# Reading a minibinder interface on FlgE

The binder covers a loop-rich surface of a flagellar basal body FlgE domain-containing protein from Colwelliaceae, where exposed aromatic and aliphatic side chains lie among charged ones. All structures here are computed, and each binding verdict is a prediction drawn from them, not a measurement.

Target: MKKPLLVLSALIALTACNDSSSDVKEEVQETQEITVSLETNKVQLQFNLPASSEVLNTEEISLDDPLTYNASVSTYICEPSGEQALLHIYFLKREPQKWDVYYSLDDDLLDIDGGVIGGTGQNKATLEFDELGNFVRQVPYILNTTELQYPEKNYSIEFDFYSDSTTNLDENFTAKNLDSNGC

Starting minibinder: QYYFPVTKNLPPEFKSVTLEQKKELFRKFGFEVKEDGIVVLKDKEELRDFNSKMEKIWEKIKEIAKKN

This is the structural model for those sequences.
Amino acid sequence: MKKPLLVLSALIALTACNDSSSDVKEEVQETQEITVSLETNKVQLQFNLPASSEVLNTEEISLDDPLTYNASVSTYICEPSGEQALLHIYFLKREPQKWDVYYSLDDDLLDIDGGVIGGTGQNKATLEFDELGNFVRQVPYILNTTELQYPEKNYSIEFDFYSDSTTNLDENFTAKNLDSNGC
Amino acid sequence: QYYFPVTKNLPPEFKSVTLEQKKELFRKFGFEVKEDGIVVLKDKEELRDFNSKMEKIWEKIKEIAKKN
């Protein structure tokens, strides 16, 4: 997607208003403010996180040590400049029906606004399931990073496990949806 | 701005709770809810307020579901 979009018809307005008619200048209608944003600000997520996965006692996740988490996936997101950065998502099973989720961007752990404070800090979200493997909730319910610093335009990314149900079934790990906007 | 669609029925026991019941409940907790069931939160302060109240709202939805 993506699409550069440069040439919008600004010059068409000029061709329509060649006369010295006084109403020519009032035809400008700001029907609404439309901004073309390049950065990713939403990622929709749907996975199966296997119910048979080992519960881990990880105190601090280590992005370089896969023994500290159960699974990870990655995808590119777009920064405000239109350049890509690599987002990693890490899944860590804390209890039979509760998984922690951590995020990193180019090897830096991201903080989650309103995330759970625990022994590992505020870098995570939590997914809860019922005993049948159905999604119950994500915490926080509106899951956003804190503001990411970027020259000229800071941004934040919302992660949404809620719109499509992630599951905790006794099946393989699968990424059913990992869809980011931007670019 | 941030948006939360009350139209999702998660978990399945929430299926019996109508869109209008959800909209009314979120409005009772002080949130702007559009006719299509989208809660609109204007900034991070409202988002944090929303997140802090959702446990209570969730329990109320469960109560409504049991009555239906």
């Amino acid at each position: 997607m993506k699409k550069p979009l440069l040439v919008l018809s600004a010059l068409i307005a000029l061709t329509a208003c060649n006369d010295s008619s006084s109403d020519v200048k009032e035809e400008v209608q700001e029907t609404q403010e439309i901004t073309v944003s390049l950065e990713t600000n939403k990622v929709q997520l749907q996975f199966n996180l296997p119910a048979s996965s080992e519960v881990l006692n990880t105190e601090e996740i280590s992005l370089d040590d896969p023994l500290t988490y159960n699974a990870s996936v990655s995808t590119y997101i777009c920064e405000p400049s239109g350049e890509q950065a690599l987002l990693h998502i890490y899944f860590l099973k804390r209890e039979p029906q509760k998984w922690d989720v951590y995020y990193s961007l180019d090897d830096d752990l991201l903080d989650i606004d309103g995330g759970v404070i625990g022994g590992t800090g505020q870098n995570k979200a939590t997914l809860e399931f019922d005993e049948l493997g159905n999604f119950v909730r994500q915490v926080p319910y509106i899951l956003n990073t804190t503001e990411l610093q970027y020259p000229e335009k800071n941004y934040s990314i919302e992660f949404d496990f809620y719109s499509d149900s992630t599951t905790n079934l006794d099946e393989n790990f699968t990424a059913k949806n990992l869809d980011s906007n931007g670019c | 701005q941030y948006y939360f669609p009350v139209t999702k029925n998660l978990p399945p026991e929430f299926k019996s709770v109508t869109l209008e019941q959800k909209k009314e409940l979120f409005r009772k907790f002080g949130f702007e809810v559009k006719e299509d069931g989208i809660v609109v939160l204007k900034d991070k302060e409202e988002l944090r307020d929303f997140n802090s109240k959702m446990e209570k709202i969730w329990e109320k939805i469960k109560e409504i579901a049991k009555k239906n």

The binder has 68 residues, so residues numbered above 100 are the target's. Each variant is built on and compared with the incumbent, the best design so far.

## Helix 3 and the loop after strand 1

Variant 1, E to W at position 55, is predicted to lower affinity sharply. In helix 3, E55 forms a salt bridge with R137 and a hydrogen bond to Y141. Tryptophan adds bulk and cannot pair charges with arginine, which may be why no reliable binding mode emerges.

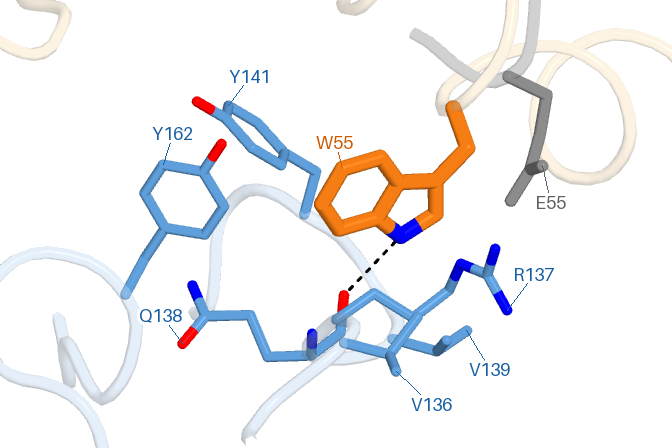
E to W at position 55 near R137 and Y141, with the old side chain gray, the new one orange and target residues blue. Only one of the repeated predictions is pictured each time, with dashes for its possible hydrogen bonds; the text counts only contacts that most of the models share.

The binder with P to L at position 11, variant 2, is expected to outbind the incumbent and replaces it. In the loop, P11 only grazes V136, whereas leucine reaches far enough to pack against it, a plausible hydrophobic gain. Elsewhere, R48 picks up I117 and S52 meets G115.

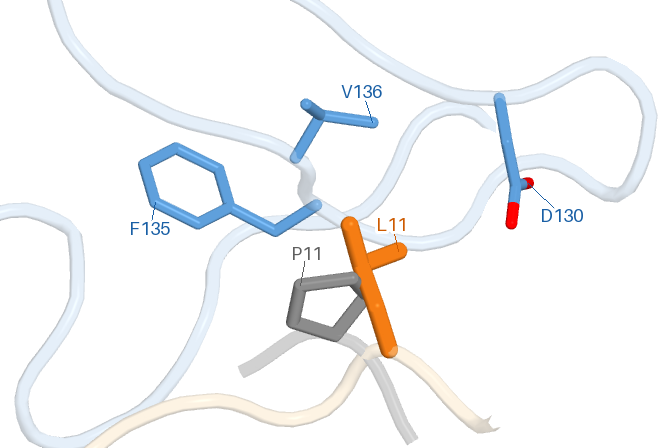
P to L at position 11, beside F135 and V136.

According to the model, variant 3, M to I at position 54, greatly decreases binding. M54 lies against Y141 from helix 3, and the isoleucine version has no dependable placement. Both are hydrophobic, so shape probably matters: a flexible methionine can follow a ring more easily than a beta-branched side chain.

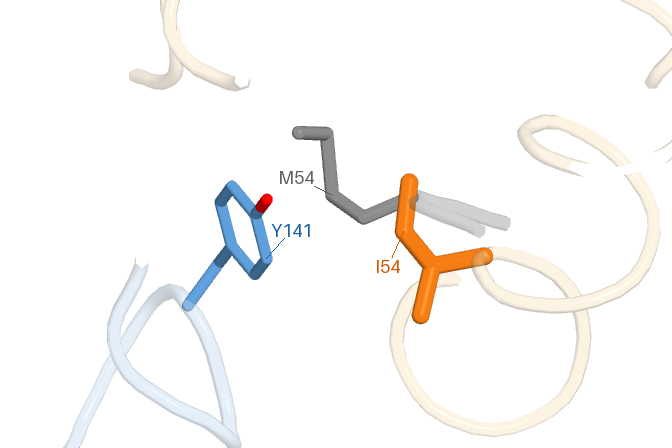
M to I at position 54, next to Y141.

Variant 4, L to A at position 47, is predicted to enhance affinity and becomes the incumbent. This helix position contacts I142 with either side chain. Y2 gains E158 and K44 gains N144, while the R48–I117, N51–P140 and S52–G115 contacts disappear. The smaller residue may let the helix settle differently, though the contacts give no clear explanation.

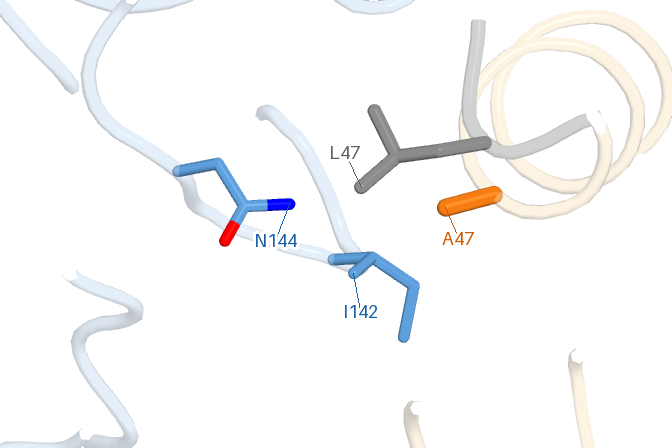
L to A at position 47, with I142 and N144.

## Around V136, R137 and the G115 loop

Variant 5 combines F to Y at position 4, L to G at position 10 and W to E at position 58. It outbinds the incumbent in the prediction, and all three carry forward. In strand 1, Y4 keeps Y162 and trades I142 for Y141. Where L10 rests on R137, G10 makes a backbone-to-backbone hydrogen bond with V136. In helix 3, W58's packing on V136, R137 and Y141 gives way to E58, which salt-bridges R137 and both hydrogen-bonds and packs with Y141. E55 gives up its own bridge to R137, and R48 regains I117. The new polar pairings look favorable, but the credit belongs to the set.

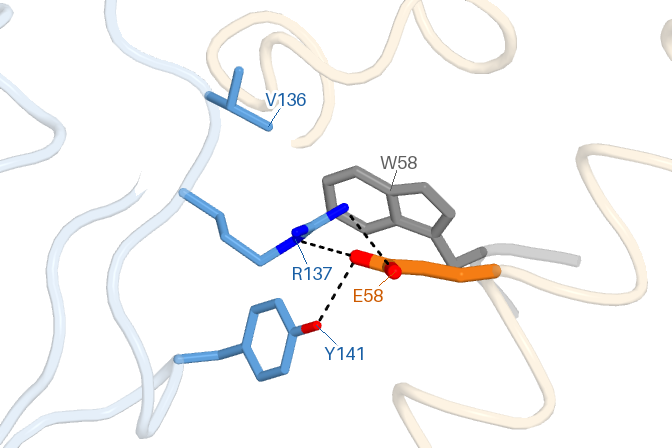
W to E at position 58, facing V136, R137 and Y141.

Variant 6 makes L to Q at position 11, R to L at position 48 and M to W at position 54. The model gives much weaker binding and no trustworthy complex. L11 now only brushes V136 and R137, so the likelier costs are losing R48's salt bridge to D113 and crowding Y141 with tryptophan.

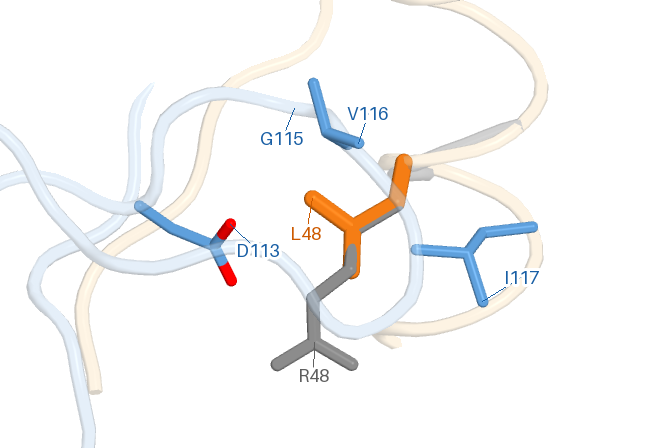
R to L at position 48, overlaid on the earlier pose near D113, G115, V116 and I117.

Variant 7 reverts L to P at position 11, A to L at position 47 and E to W at position 58, and is predicted to lower affinity. P11 skims V136 and L47 still meets I142. W58 packs on V136, R137 and Y141 in place of glutamate's polar bonds. E55 recovers R137 and K44 bridges D113, but Y2 loses N144 and E158, and L41 loses I142. The loss cannot be assigned to one reversion.

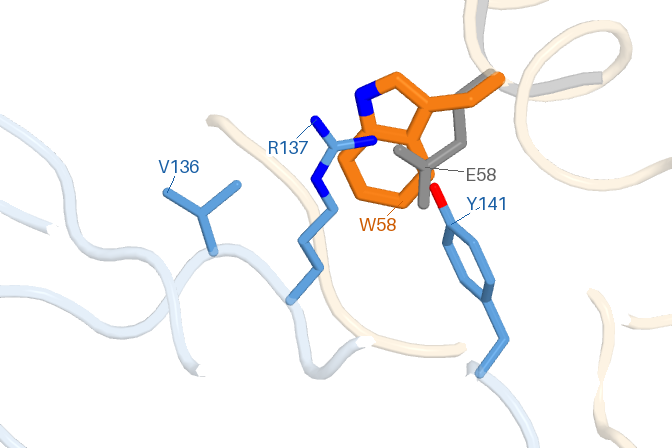
E to W at position 58 beside V136, R137 and Y141, with the old binder laid onto the new pose.

With R to L at position 48 alone, variant 8 is expected to underperform the incumbent. R48 lies along D113, G115, V116 and I117 and salt-bridges D113. The shorter, neutral leucine reaches only D113 and G114, and a new K44–D113 bridge apparently fails to compensate. The drop is milder than in variant 6, suggesting that the other substitutions there add damage.

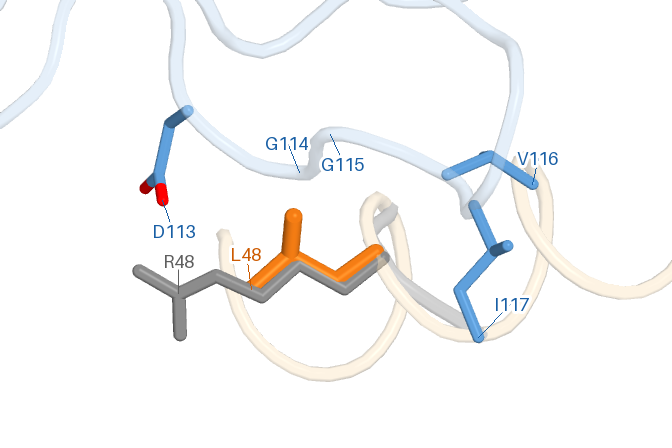
R to L at position 48, against the target loop from D113 to I117.

## The Y141 and Y162 rings

Variant 9 brings P to V at position 5, K to W at position 8 and N to W at position 9. The model has binding falling steeply. P5, in strand 1, rests on Y162, but valine finds no lasting contact. In the loop, W8 simply keeps lysine's contact with Y162, and W9 loses asparagine's faint touch on V136 and Y141. L11 gains V136 and R48 loses I117. The extra aromatic surface seems to find no new partner.

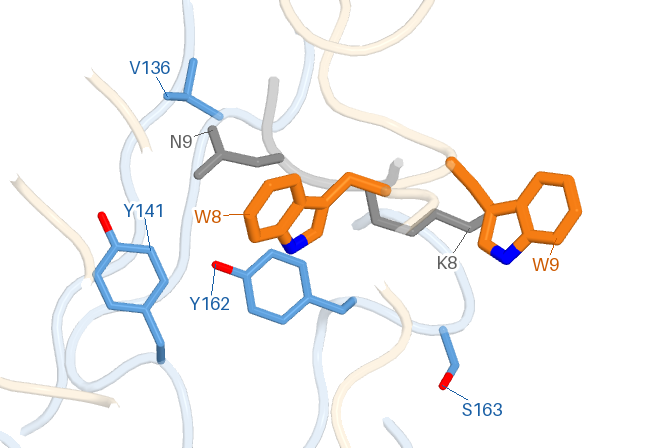
K to W at position 8 and N to W at position 9, near V136, Y141 and Y162.

Variant 10, with Y to L at position 4, K to E at position 44 and E to L at position 58, is predicted to be strongly affinity-lowering, with no credible docked structure. It removes Y4's ring from Y141 and Y162 and E58's polar bonds to R137 and Y141. In helix 3, K44 salt-bridges E147 and hydrogen-bonds to S156, so glutamate there may be repelled. Any of these could contribute.

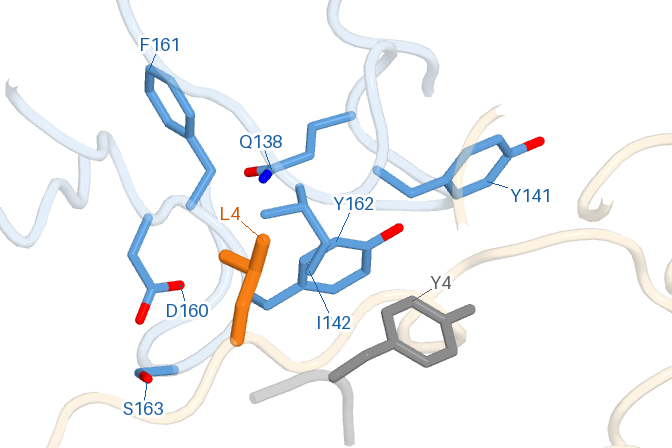
Y to L at position 4, overlaid on the earlier pose near Y141 and Y162.

Variant 11 carries G to L at position 10, N to F at position 51 and E to Y at position 58. It should fall far short of the incumbent, and the model cannot place it reliably. N51, in helix 3, sits against G115 and I142 and hydrogen-bonds to the backbone of Y141 and I142, which a phenyl ring cannot do. Tyrosine removes the charge facing R137, and leucine may disturb G10's bond to V136. Their shares remain unresolved.

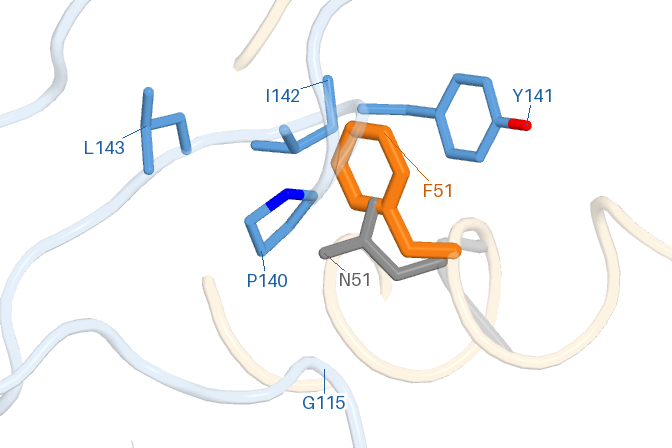
N to F at position 51, overlaid on the earlier pose near G115, Y141 and I142.

According to the model, variant 12, E to Q at position 58, decreases binding greatly. The binder shifts to a different pose, with Q58 on I142 instead of R137 and Y141. Glutamine is nearly glutamate's shape, which points to charge as important here. Neutral tryptophan holds the site in other designs, perhaps through its broad packing.

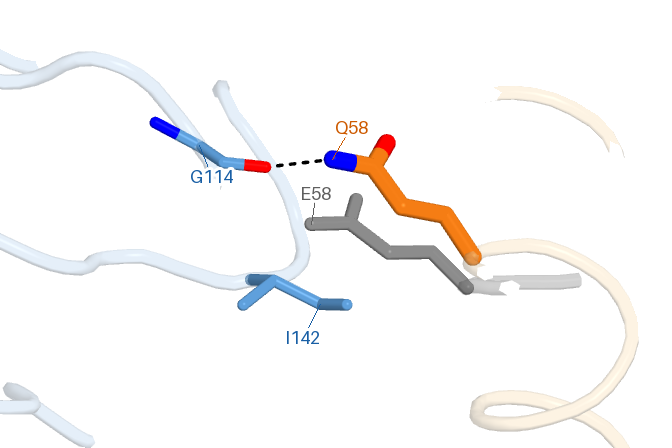
E to Q at position 58 near G114 and I142, with the old binder laid onto the new pose.

## Around I142 and back toward F135

Variant 13, Y to T at position 2, is predicted to weaken affinity severely and yields no well-defined complex. From strand 1, Y2 spans I142, N144 and E158. Threonine retains a hydroxyl but probably covers too little of that surface.

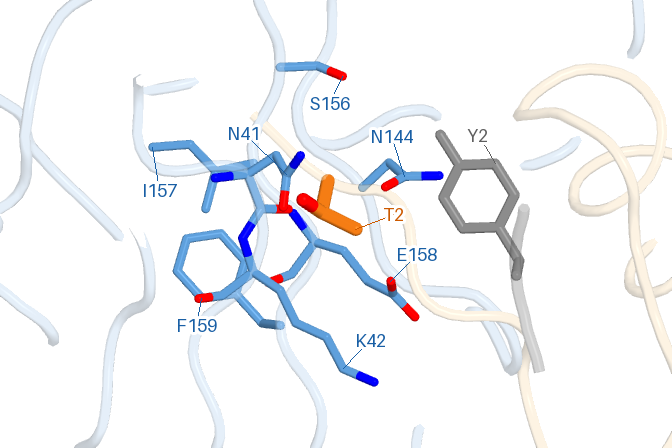
Y to T at position 2, overlaid on the earlier pose near N144 and E158.

The binder with Y to K at position 2, variant 14, is expected to trail the incumbent badly, again with its placement uncertain. Lysine has length and could in principle pair with E158. Together with threonine, it suggests that the broad, flat ring is what counts.

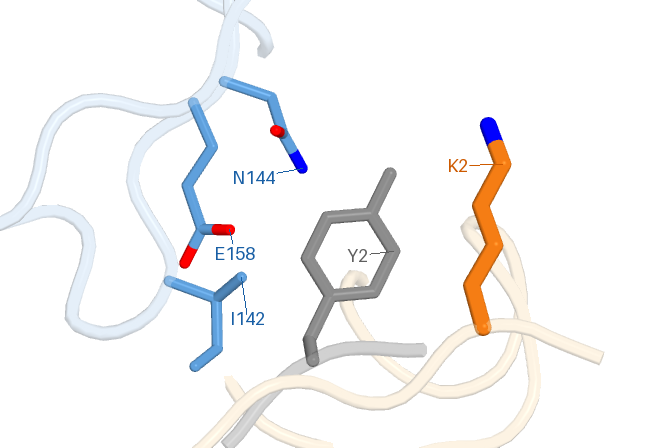
Y to K at position 2, overlaid on the earlier pose with I142, N144 and E158.

In the model, variant 15, F to H at position 50, cuts binding heavily and leaves no convincing pose. F50 packs from helix 3 onto Y141 and I142. Histidine's smaller, more polar ring is presumably a poor match for this hydrophobic pair.

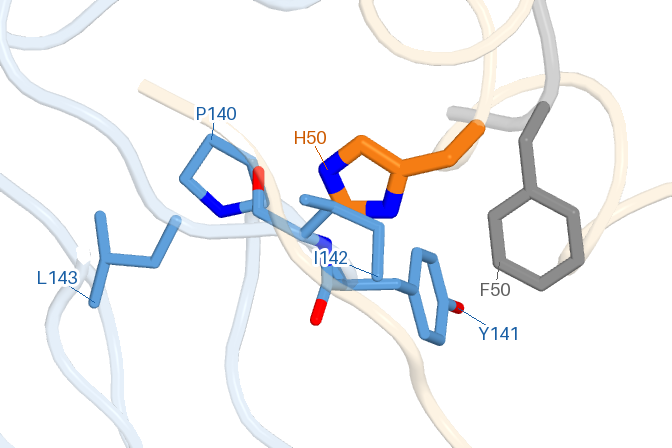
F to H at position 50, overlaid on the earlier pose beside Y141 and I142.

Variant 16, G to N at position 10, is predicted to lower affinity. G10's backbone hydrogen bond with V136 is lost. Asparagine instead packs on F135 and hydrogen-bonds to its backbone, while L11 packs on V136. Having no side chain may let glycine bring the two backbones together more favorably.

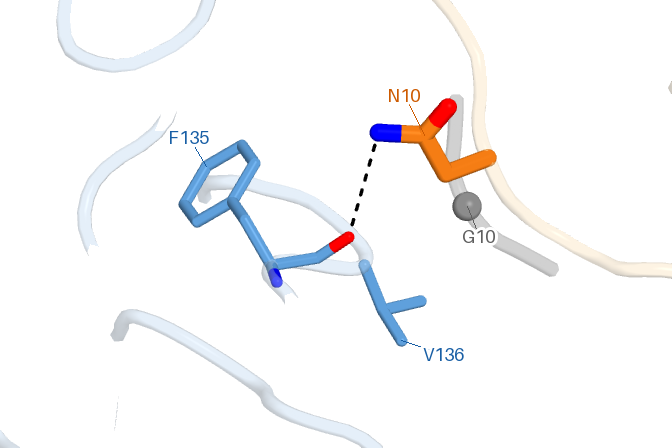
G to N at position 10, beside F135 and V136.

## What this surface asks of a binder

The best design is variant 5, predicted to bind far better than the start. It carries Y4, G10, L11, A47 and E58.

Final sequence: QYYYPVTKNGLPEFKSVTLEQKKELFRKFGFEVKEDGIVVLKDKEEARDFNSKMEKIEEKIKEIAKKN

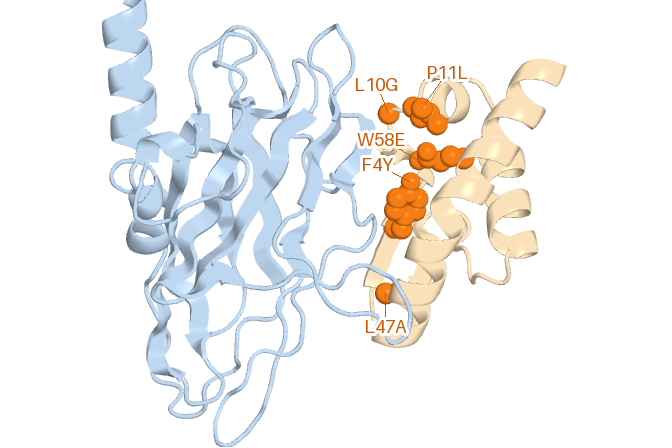
The final complex, with the target pale blue, the binder pale orange and side chains that differ from the start as orange spheres.

The predictions favor a hydrophobic center over the target's Y141 and I142: an aromatic Y2, a nonpolar F50, a flexible M54 and a small A47. Around it, they favor an acidic E58 facing R137, a long, basic R48 along the D113 loop and glycine at position 10 against V136's backbone. L11 helps when introduced, though its final contact is faint.

The modeled interface also uses N51's bonds to the target backbone, K44's pairing with E147, and Y4, P5 and K8 on Y162, but these positions are changed only in combinations.

The predictions argue against dropping the ring at position 2, adding polarity at 50, beta-branching at 54, or swapping the charged residues at 48 and 58 for leucine and glutamine, respectively. They also discourage adding large aromatics just for bulk, since every variant that introduces tryptophan is predicted to bind less well.